# Side-chain replacements in a nanobody against an SsgA family regulator

The target is an SsgA family sporulation/cell division regulator from *Streptomyces buecherae*.

Target sequence: MTTWTDRRTTFVFTPPSDDARAWAFELNALAAHLKREFPGAWTKPEEQLGPGHANGLSFEIRLPDGTWLRGLATQVRADSGAVSVMDATAREAAVLAVSLRDNFVPASNLIEFYSDLGVEIGRGPYPLPAQGSVEEIAAVLQEHLHTVDV

Starting nanobody, numbered sequentially: QVQLVESGGGVVQPGRSLRLSCAASGSVSKIRNMGWYRQAPGKQRELVASITLMLGDTNYADSVKGRFTISRDNSKNTMYLQMNSLKPEDTAVYYCYASRDWFVINPLTSPNTYWGQGTQVTVSS

Predicted complex (target, then binder):
Amino acid sequence: MTTWTDRRTTFVFTPPSDDARAWAFELNALAAHLKREFPGAWTKPEEQLGPGHANGLSFEIRLPDGTWLRGLATQVRADSGAVSVMDATAREAAVLAVSLRDNFVPASNLIEFYSDLGVEIGRGPYPLPAQGSVEEIAAVLQEHLHTVDV
Amino acid sequence: QVQLVESGGGVVQPGRSLRLSCAASGSVSKIRNMGWYRQAPGKQRELVASITLMLGDTNYADSVKGRFTISRDNSKNTMYLQMNSLKPEDTAVYYCYASRDWFVINPLTSPNTYWGQGTQVTVSS
Repeated sequence: MTTWTDRRTTFVFTPPSDDARAWAFELNALAAHLKREFPGAWTKPEEQLGPGHANGLSFEIRLPDGTWLRGLATQVRADSGAVSVMDATAREAAVLAVSLRDNFVPASNLIEFYSDLGVEIGRGPYPLPAQGSVEEIAAVLQEHLHTVDV
Repeated sequence: QVQLVESGGGVVQPGRSLRLSCAASGSVSKIRNMGWYRQAPGKQRELVASITLMLGDTNYADSVKGRFTISRDNSKNTMYLQMNSLKPEDTAVYYCYASRDWFVINPLTSPNTYWGQGTQVTVSS
């Protein structure tokens, strides 16, 4: 039985720790994905961290329940990166996680996740299930929060 | 509250090496990203290198790529910058930063970023 809370944290979705290039990650492809999946999505390329450096994408998406979720993606190398959502509940983060798993990354078993609450006590990353509905993935993330929110 | 202390700066001849250290203390469990900026006289601070601590992903300015290496000591809250093949244009005050943000697009404007006081590197023949 899942006990739902309004606990908020940052979730970070990454390629597998042993294969950082597994997503063949490109920031412009992520921006297109977000606009396709979330009508009205706002995205902004982030540049000028230093000379020749254009390595991030800020975004805001409107979830099906009407709430807005803010996030940031970064590209560390030409085809490696990560996607974070800030100030998110497990339910909110699950919407993006499933969207990435099913419609952005090349295969459904290529996502691991961290949370800020978990990292604070030395926990993570964890595999995101390769199967399951948004509700099922939200339950996985909620159970993770119960385990790490001490 | 995080405190950062740089060390390892100095005066060296072109072609030589230096290793900078940045030791973090205080509330370090919340730090997710660290890096180095430098500031030459009359110029703005610019990125040298950064690292996302949990992921180990590194980023370098084009001007130092292949010559500088950022690393972290797994057993300490200390970040290093190995600077090889130093050139006169590397002369600057080098600042370390640490951030609570996983990814730092502009640490100069982020409220979640802590800065060291800087260490001078001078490359002169």

All structures and binding effects described here are computed, and none has been checked by experiment.

## 1. S29Y/F103P/P107G

In the nanobody, CDR1 residue S29 grazes target E120, CDR3 residue F103 rests against target L72 and T74, and P107 has no steady partner. The variant is predicted to bind far more weakly, with no reliable docking arrangement. Losing the F103 ring is a plausible cause, but the replacements cannot be separated.

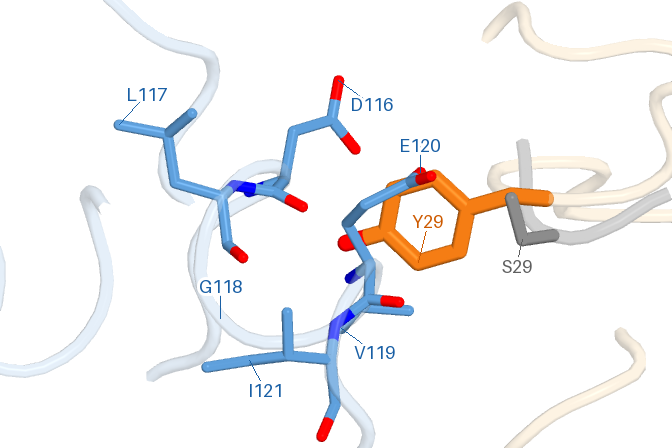
S29Y, laid onto the earlier design's pose near target D116, V119 and E120, with the old side chain gray, the new one orange and target residues blue. Throughout, dashed lines are the polar contacts of just the one model drawn; the discussion ignores those that don't recur across predictions.

## 2. I105V

CDR3 residue I105 lies against target E46 and L72. With valine, predicted affinity falls sharply and the binding mode becomes uncertain. Valine is one carbon smaller and may fill this spot less well in the present loop.

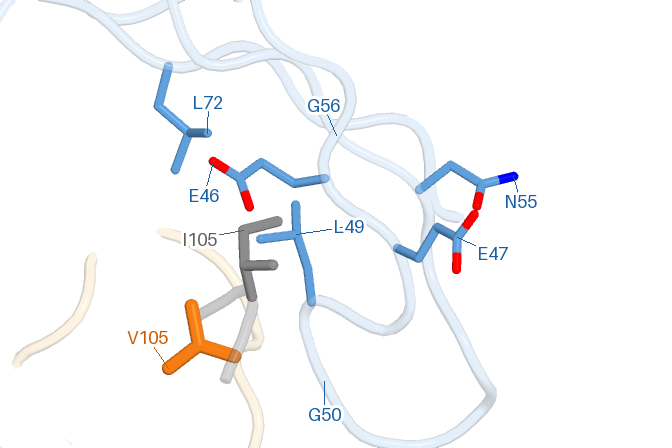
I105V near target E46 and L72.

## 3. L55F

L55, in CDR2, contacts target Y114. The variant underperforms badly in silico and cannot be placed with confidence. A rigid aromatic ring may be too bulky for the space leucine occupies.

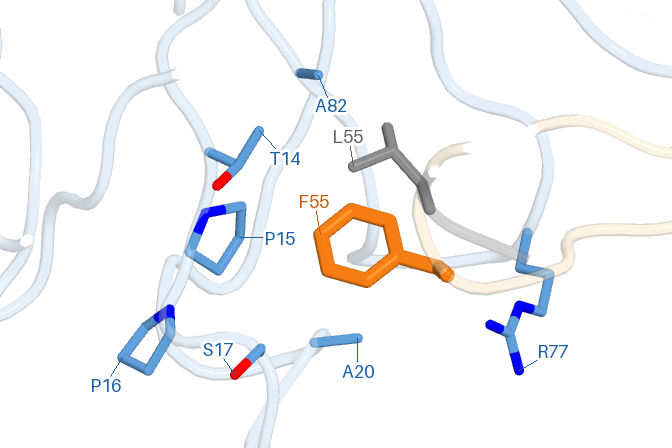
L55F near target T14, A20 and A82.

## 4. K30Y

CDR1 residue K30 forms a salt bridge with target E120. Predicted affinity is much lower with tyrosine, and no dependable complex emerges. A neutral side chain cannot keep that charge pairing, which likely helps position the loop.

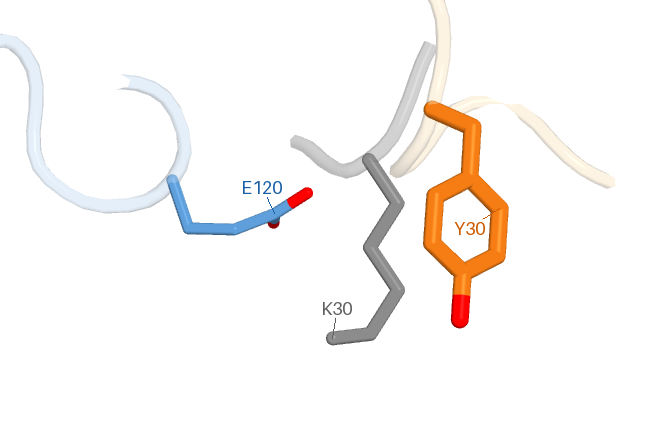
K30Y near target E120.

## 5. D57L

CDR2 residue D57 sits against target V76. This variant is predicted to bind more tightly and becomes the working design. L57 keeps the V76 contact and also reaches target G81. Leucine probably suits this nonpolar surface better than a carboxylate, which is costly to strip of water.

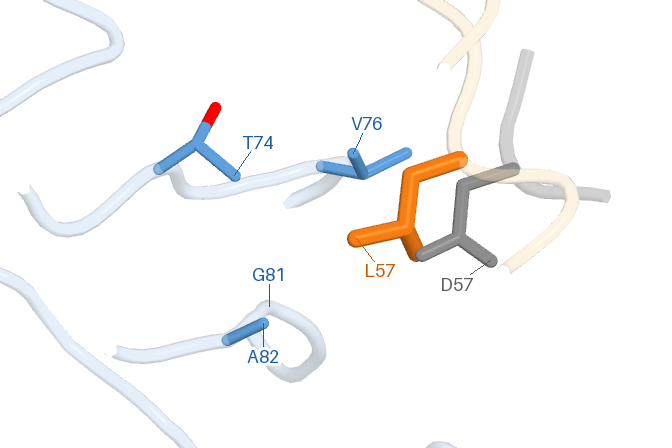
D57L near target V76 and G81.

## 6. F103Q

In the working design, F103 covers target L72, T74 and S84. Glutamine is predicted to bind far worse, leaving the orientation unresolved. A flexible, polar side chain is probably a poor substitute for a flat hydrophobic ring on these strands.

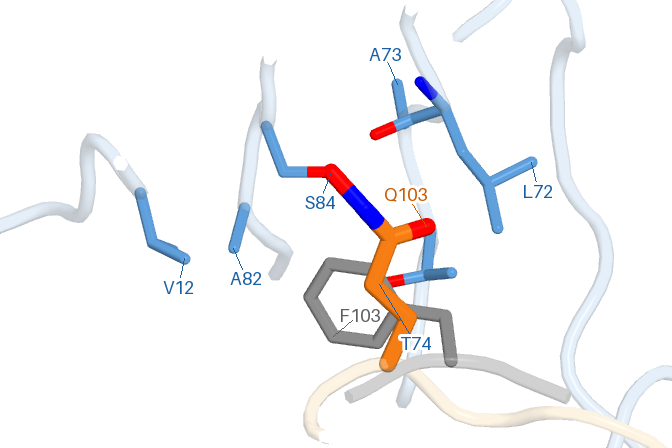
F103Q near target L72, T74 and S84.

## 7. K30R/D101G/V104P

Nanobody K30 pairs with target E120. In CDR3, D101 has no lasting target contact, while the V104 backbone hydrogen-bonds to target Q48. Predicted affinity drops steeply, without a trustworthy structure of the complex. Glycine and proline both alter backbone flexibility, but no single replacement can be blamed from this result.

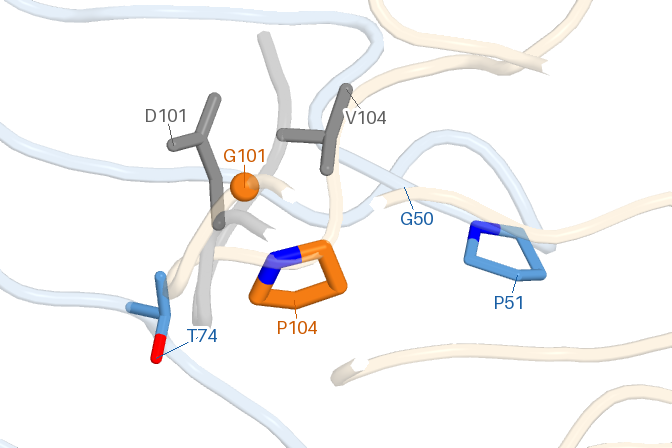
V104P and D101G near target G50, P51 and T74.

## 8. F103Y

This replacement adds a hydroxyl to the CDR3 ring that contacts target L72, T74 and S84. The variant is predicted to bind much more weakly and has no convincing placement. Together with F103Q, this suggests that the site tolerates polar groups poorly, even on an aromatic ring.

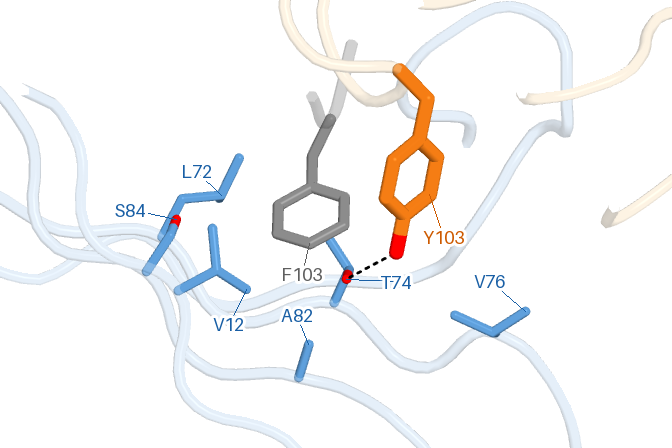
F103Y near target L72, T74 and S84.

## 9. L55G

Nanobody L55 now touches target T14 as well as Y114. Glycine underperforms by a wide margin in silico, and docking is unreliable. It removes the side chain and may loosen CDR2. Since phenylalanine also fares poorly, the site appears to need something of leucine's size and shape.

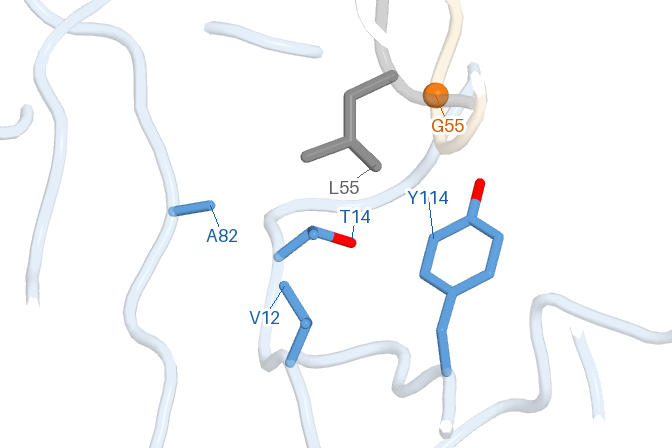
L55G near target T14 and Y114.

## 10. V104P

Nanobody V104 hydrogen-bonds to target Q48 through its backbone. Predicted affinity rises with proline, which joins L57 in the working design. The Q48 bond persists, and nanobody M54 gains a backbone hydrogen bond to target Y114. Proline may hold CDR3 in a favorable shape. The loss in variant 7 therefore probably involves K30R, D101G or the combination.

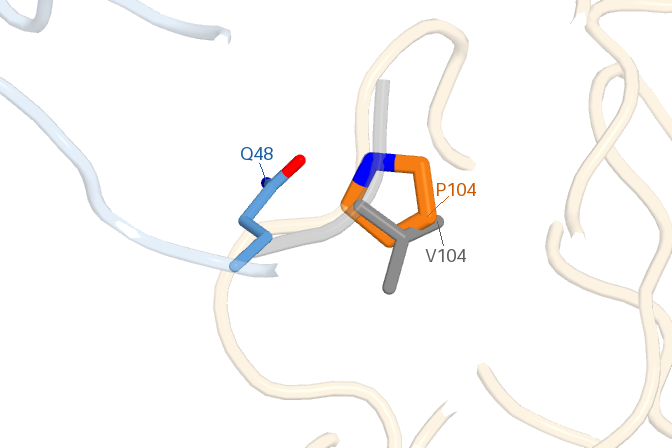
V104P near target Q48.

## 11. T52I/I105V/P107V

Neither T52 in CDR2 nor P107 in CDR3 makes a steady target contact, while I105 meets target E46 and L72. The variant outperforms the working design in silico, and all three replacements are kept.

I52 brushes target T74, V105 retains E46 and L72, and V107 forms a backbone-to-backbone hydrogen bond with target Q48. Nanobody R32 gains a salt bridge to target E120 but loses its bond to the D116 backbone, and K30 keeps its E120 salt bridge with less packing. In the framework, Y37 hydrogen-bonds to the target L49 backbone and L47 reaches target H53.

Replacing proline frees a backbone NH, which may explain the new Q48 bond, although no replacement is isolated here. I105V alone was unfavorable in the starting design, so its effect seems to depend on its surroundings.

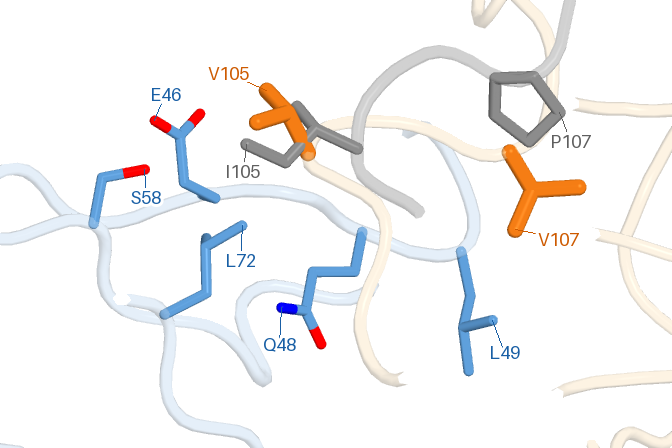
I105V and P107V near target E46, Q48 and L72.

## 12. R32I

CDR1 residue R32 forms salt bridges with target D116 and E120 and lies against V119. With isoleucine, predicted affinity is far lower and no clear binding mode remains. Isoleucine could supply nonpolar contact, but it offers no charge to this acidic helix.

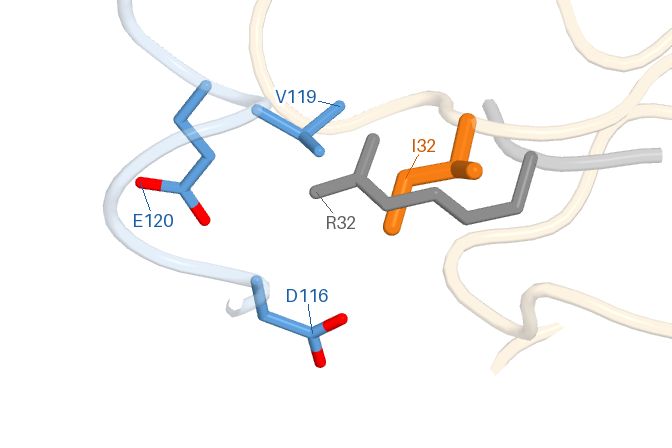
R32I near target D116, V119 and E120.

## 13. N106L

CDR3 residue N106 only skims target E47 and Q48. The leucine variant is predicted to bind worse.

L106 contacts target E46, nanobody W102 reaches target T10, and the P104 backbone bonds to target N55. Nanobody Y37 switches its hydrogen bond from target L49 to Q48, while L47 loses target H53 and L57 loses target G81. These shifts suggest that leucine unsettles the fit beside a polar target loop.

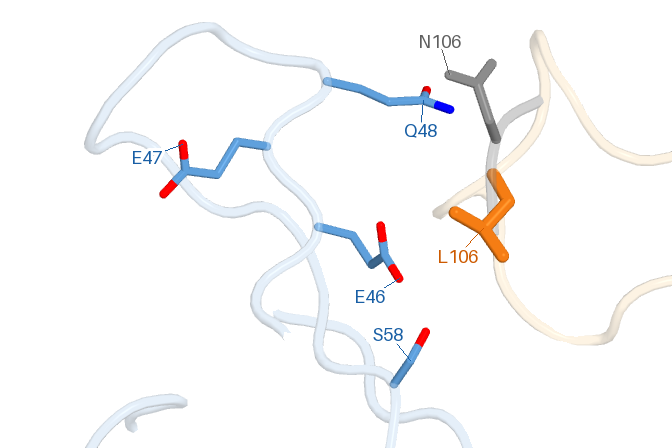
N106L near target E46, E47 and Q48.

## 14. S50Y

S50, in CDR2, makes slight contact with target L49. Predicted affinity falls with tyrosine.

Y50 presses against L49 and hydrogen-bonds to target N55. Nanobody K30 and I52 sit closer against target E120 and T74, respectively, and L47 trades target H53 for Q48. However, the R32 salt bridge to target E120 and the Y37 bond to target L49 disappear. The large ring may win local contacts by displacing more useful ones.

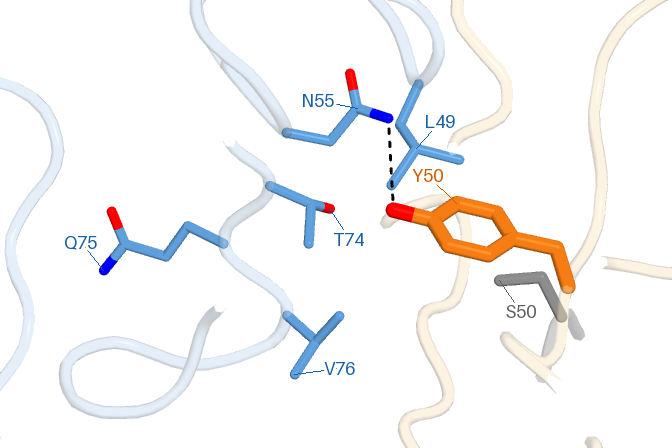
S50Y near target L49 and N55.

## 15. W102L

CDR3 residue W102 contacts target V12, Y114 and V119 and hydrogen-bonds to D116. The variant is predicted to bind far more weakly, with no credible docked structure. Leucine lacks both the broad indole surface and its NH donor, and both probably matter here.

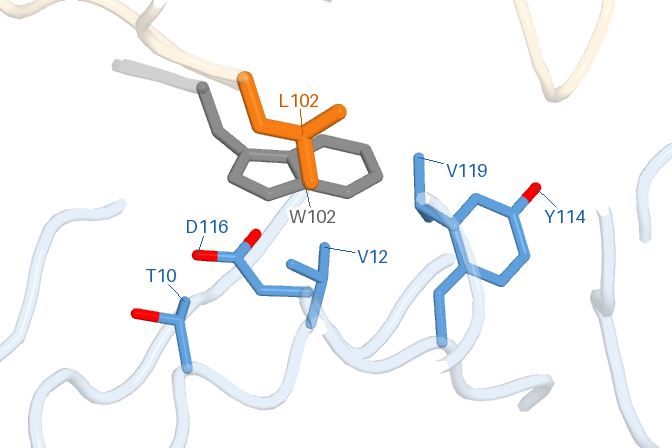
W102L near target V12, Y114, D116 and V119.

## 16. K30R/R32Y/T58N

Nanobody K30 pairs with target E120, and R32 engages D116, V119 and E120. CDR2 residue T58 lightly touches target V76 and R77. The variant underperforms heavily in silico.

R30 forms salt bridges with D116 and E120, Y32 hydrogen-bonds to D116 and contacts V119, and N58 grazes only V76. Nanobody L57, N59 and F103 lose target G81, L49 and V12, respectively. Relocating the arginine may shift the whole nanobody, but the new contacts do not readily explain so large a loss, and the replacements are not separable.

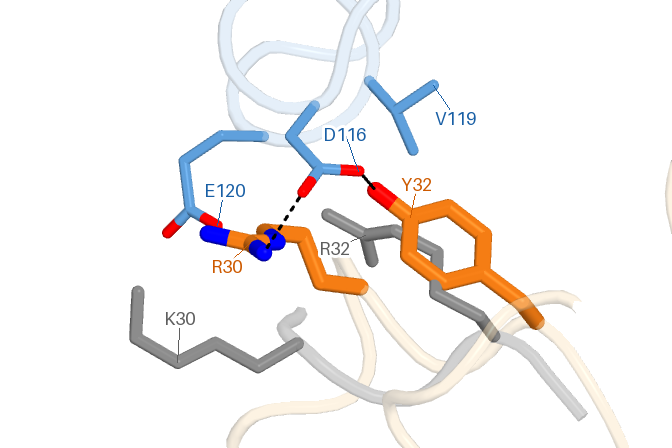
R32Y and K30R near target D116, V119 and E120.

## What the predictions favor

The best design is variant 11, carrying T52I/D57L/V104P/I105V/P107V. It is predicted to bind far better than the start, with a confidently modeled interface.

Final nanobody: QVQLVESGGGVVQPGRSLRLSCAASGSVSKIRNMGWYRQAPGKQRELVASIILMLGLTNYADSVKGRFTISRDNSKNTMYLQMNSLKPEDTAVYYCYASRDWFPVNVLTSPNTYWGQGTQVTVSS

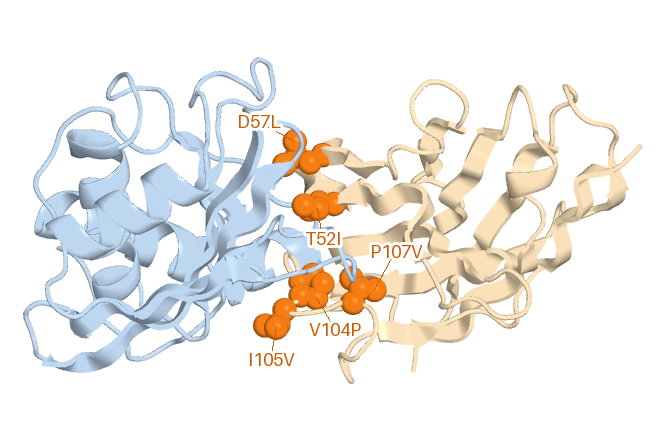
The whole final complex, with the target pale blue, the nanobody pale orange and side chains that differ from the start as orange spheres.

The predictions favor positive charge facing the target's acidic D116 and E120, supplied by nanobody K30 and R32. Beside them, W102 provides a large ring and a hydrogen-bond donor for target V12, Y114, D116 and V119.

The target's strands appear to prefer closely fitted hydrophobic side chains: F103 over target L72, T74 and their neighbors, L55 against T14 and Y114, and L57 against V76 and G81. Around target Q48 and L49, the preferred design makes backbone hydrogen bonds through nanobody P104 and V107, supported by framework Y37 and L47. V105 fits against target E46 and L72, but is supported only in this combination.

The predictions argue against removing the CDR1 charges, shrinking W102, adding polarity at 103, swapping L55 for a ring or glycine, or adding hydrophobic bulk at 50 or 106, where new local contacts come with losses elsewhere.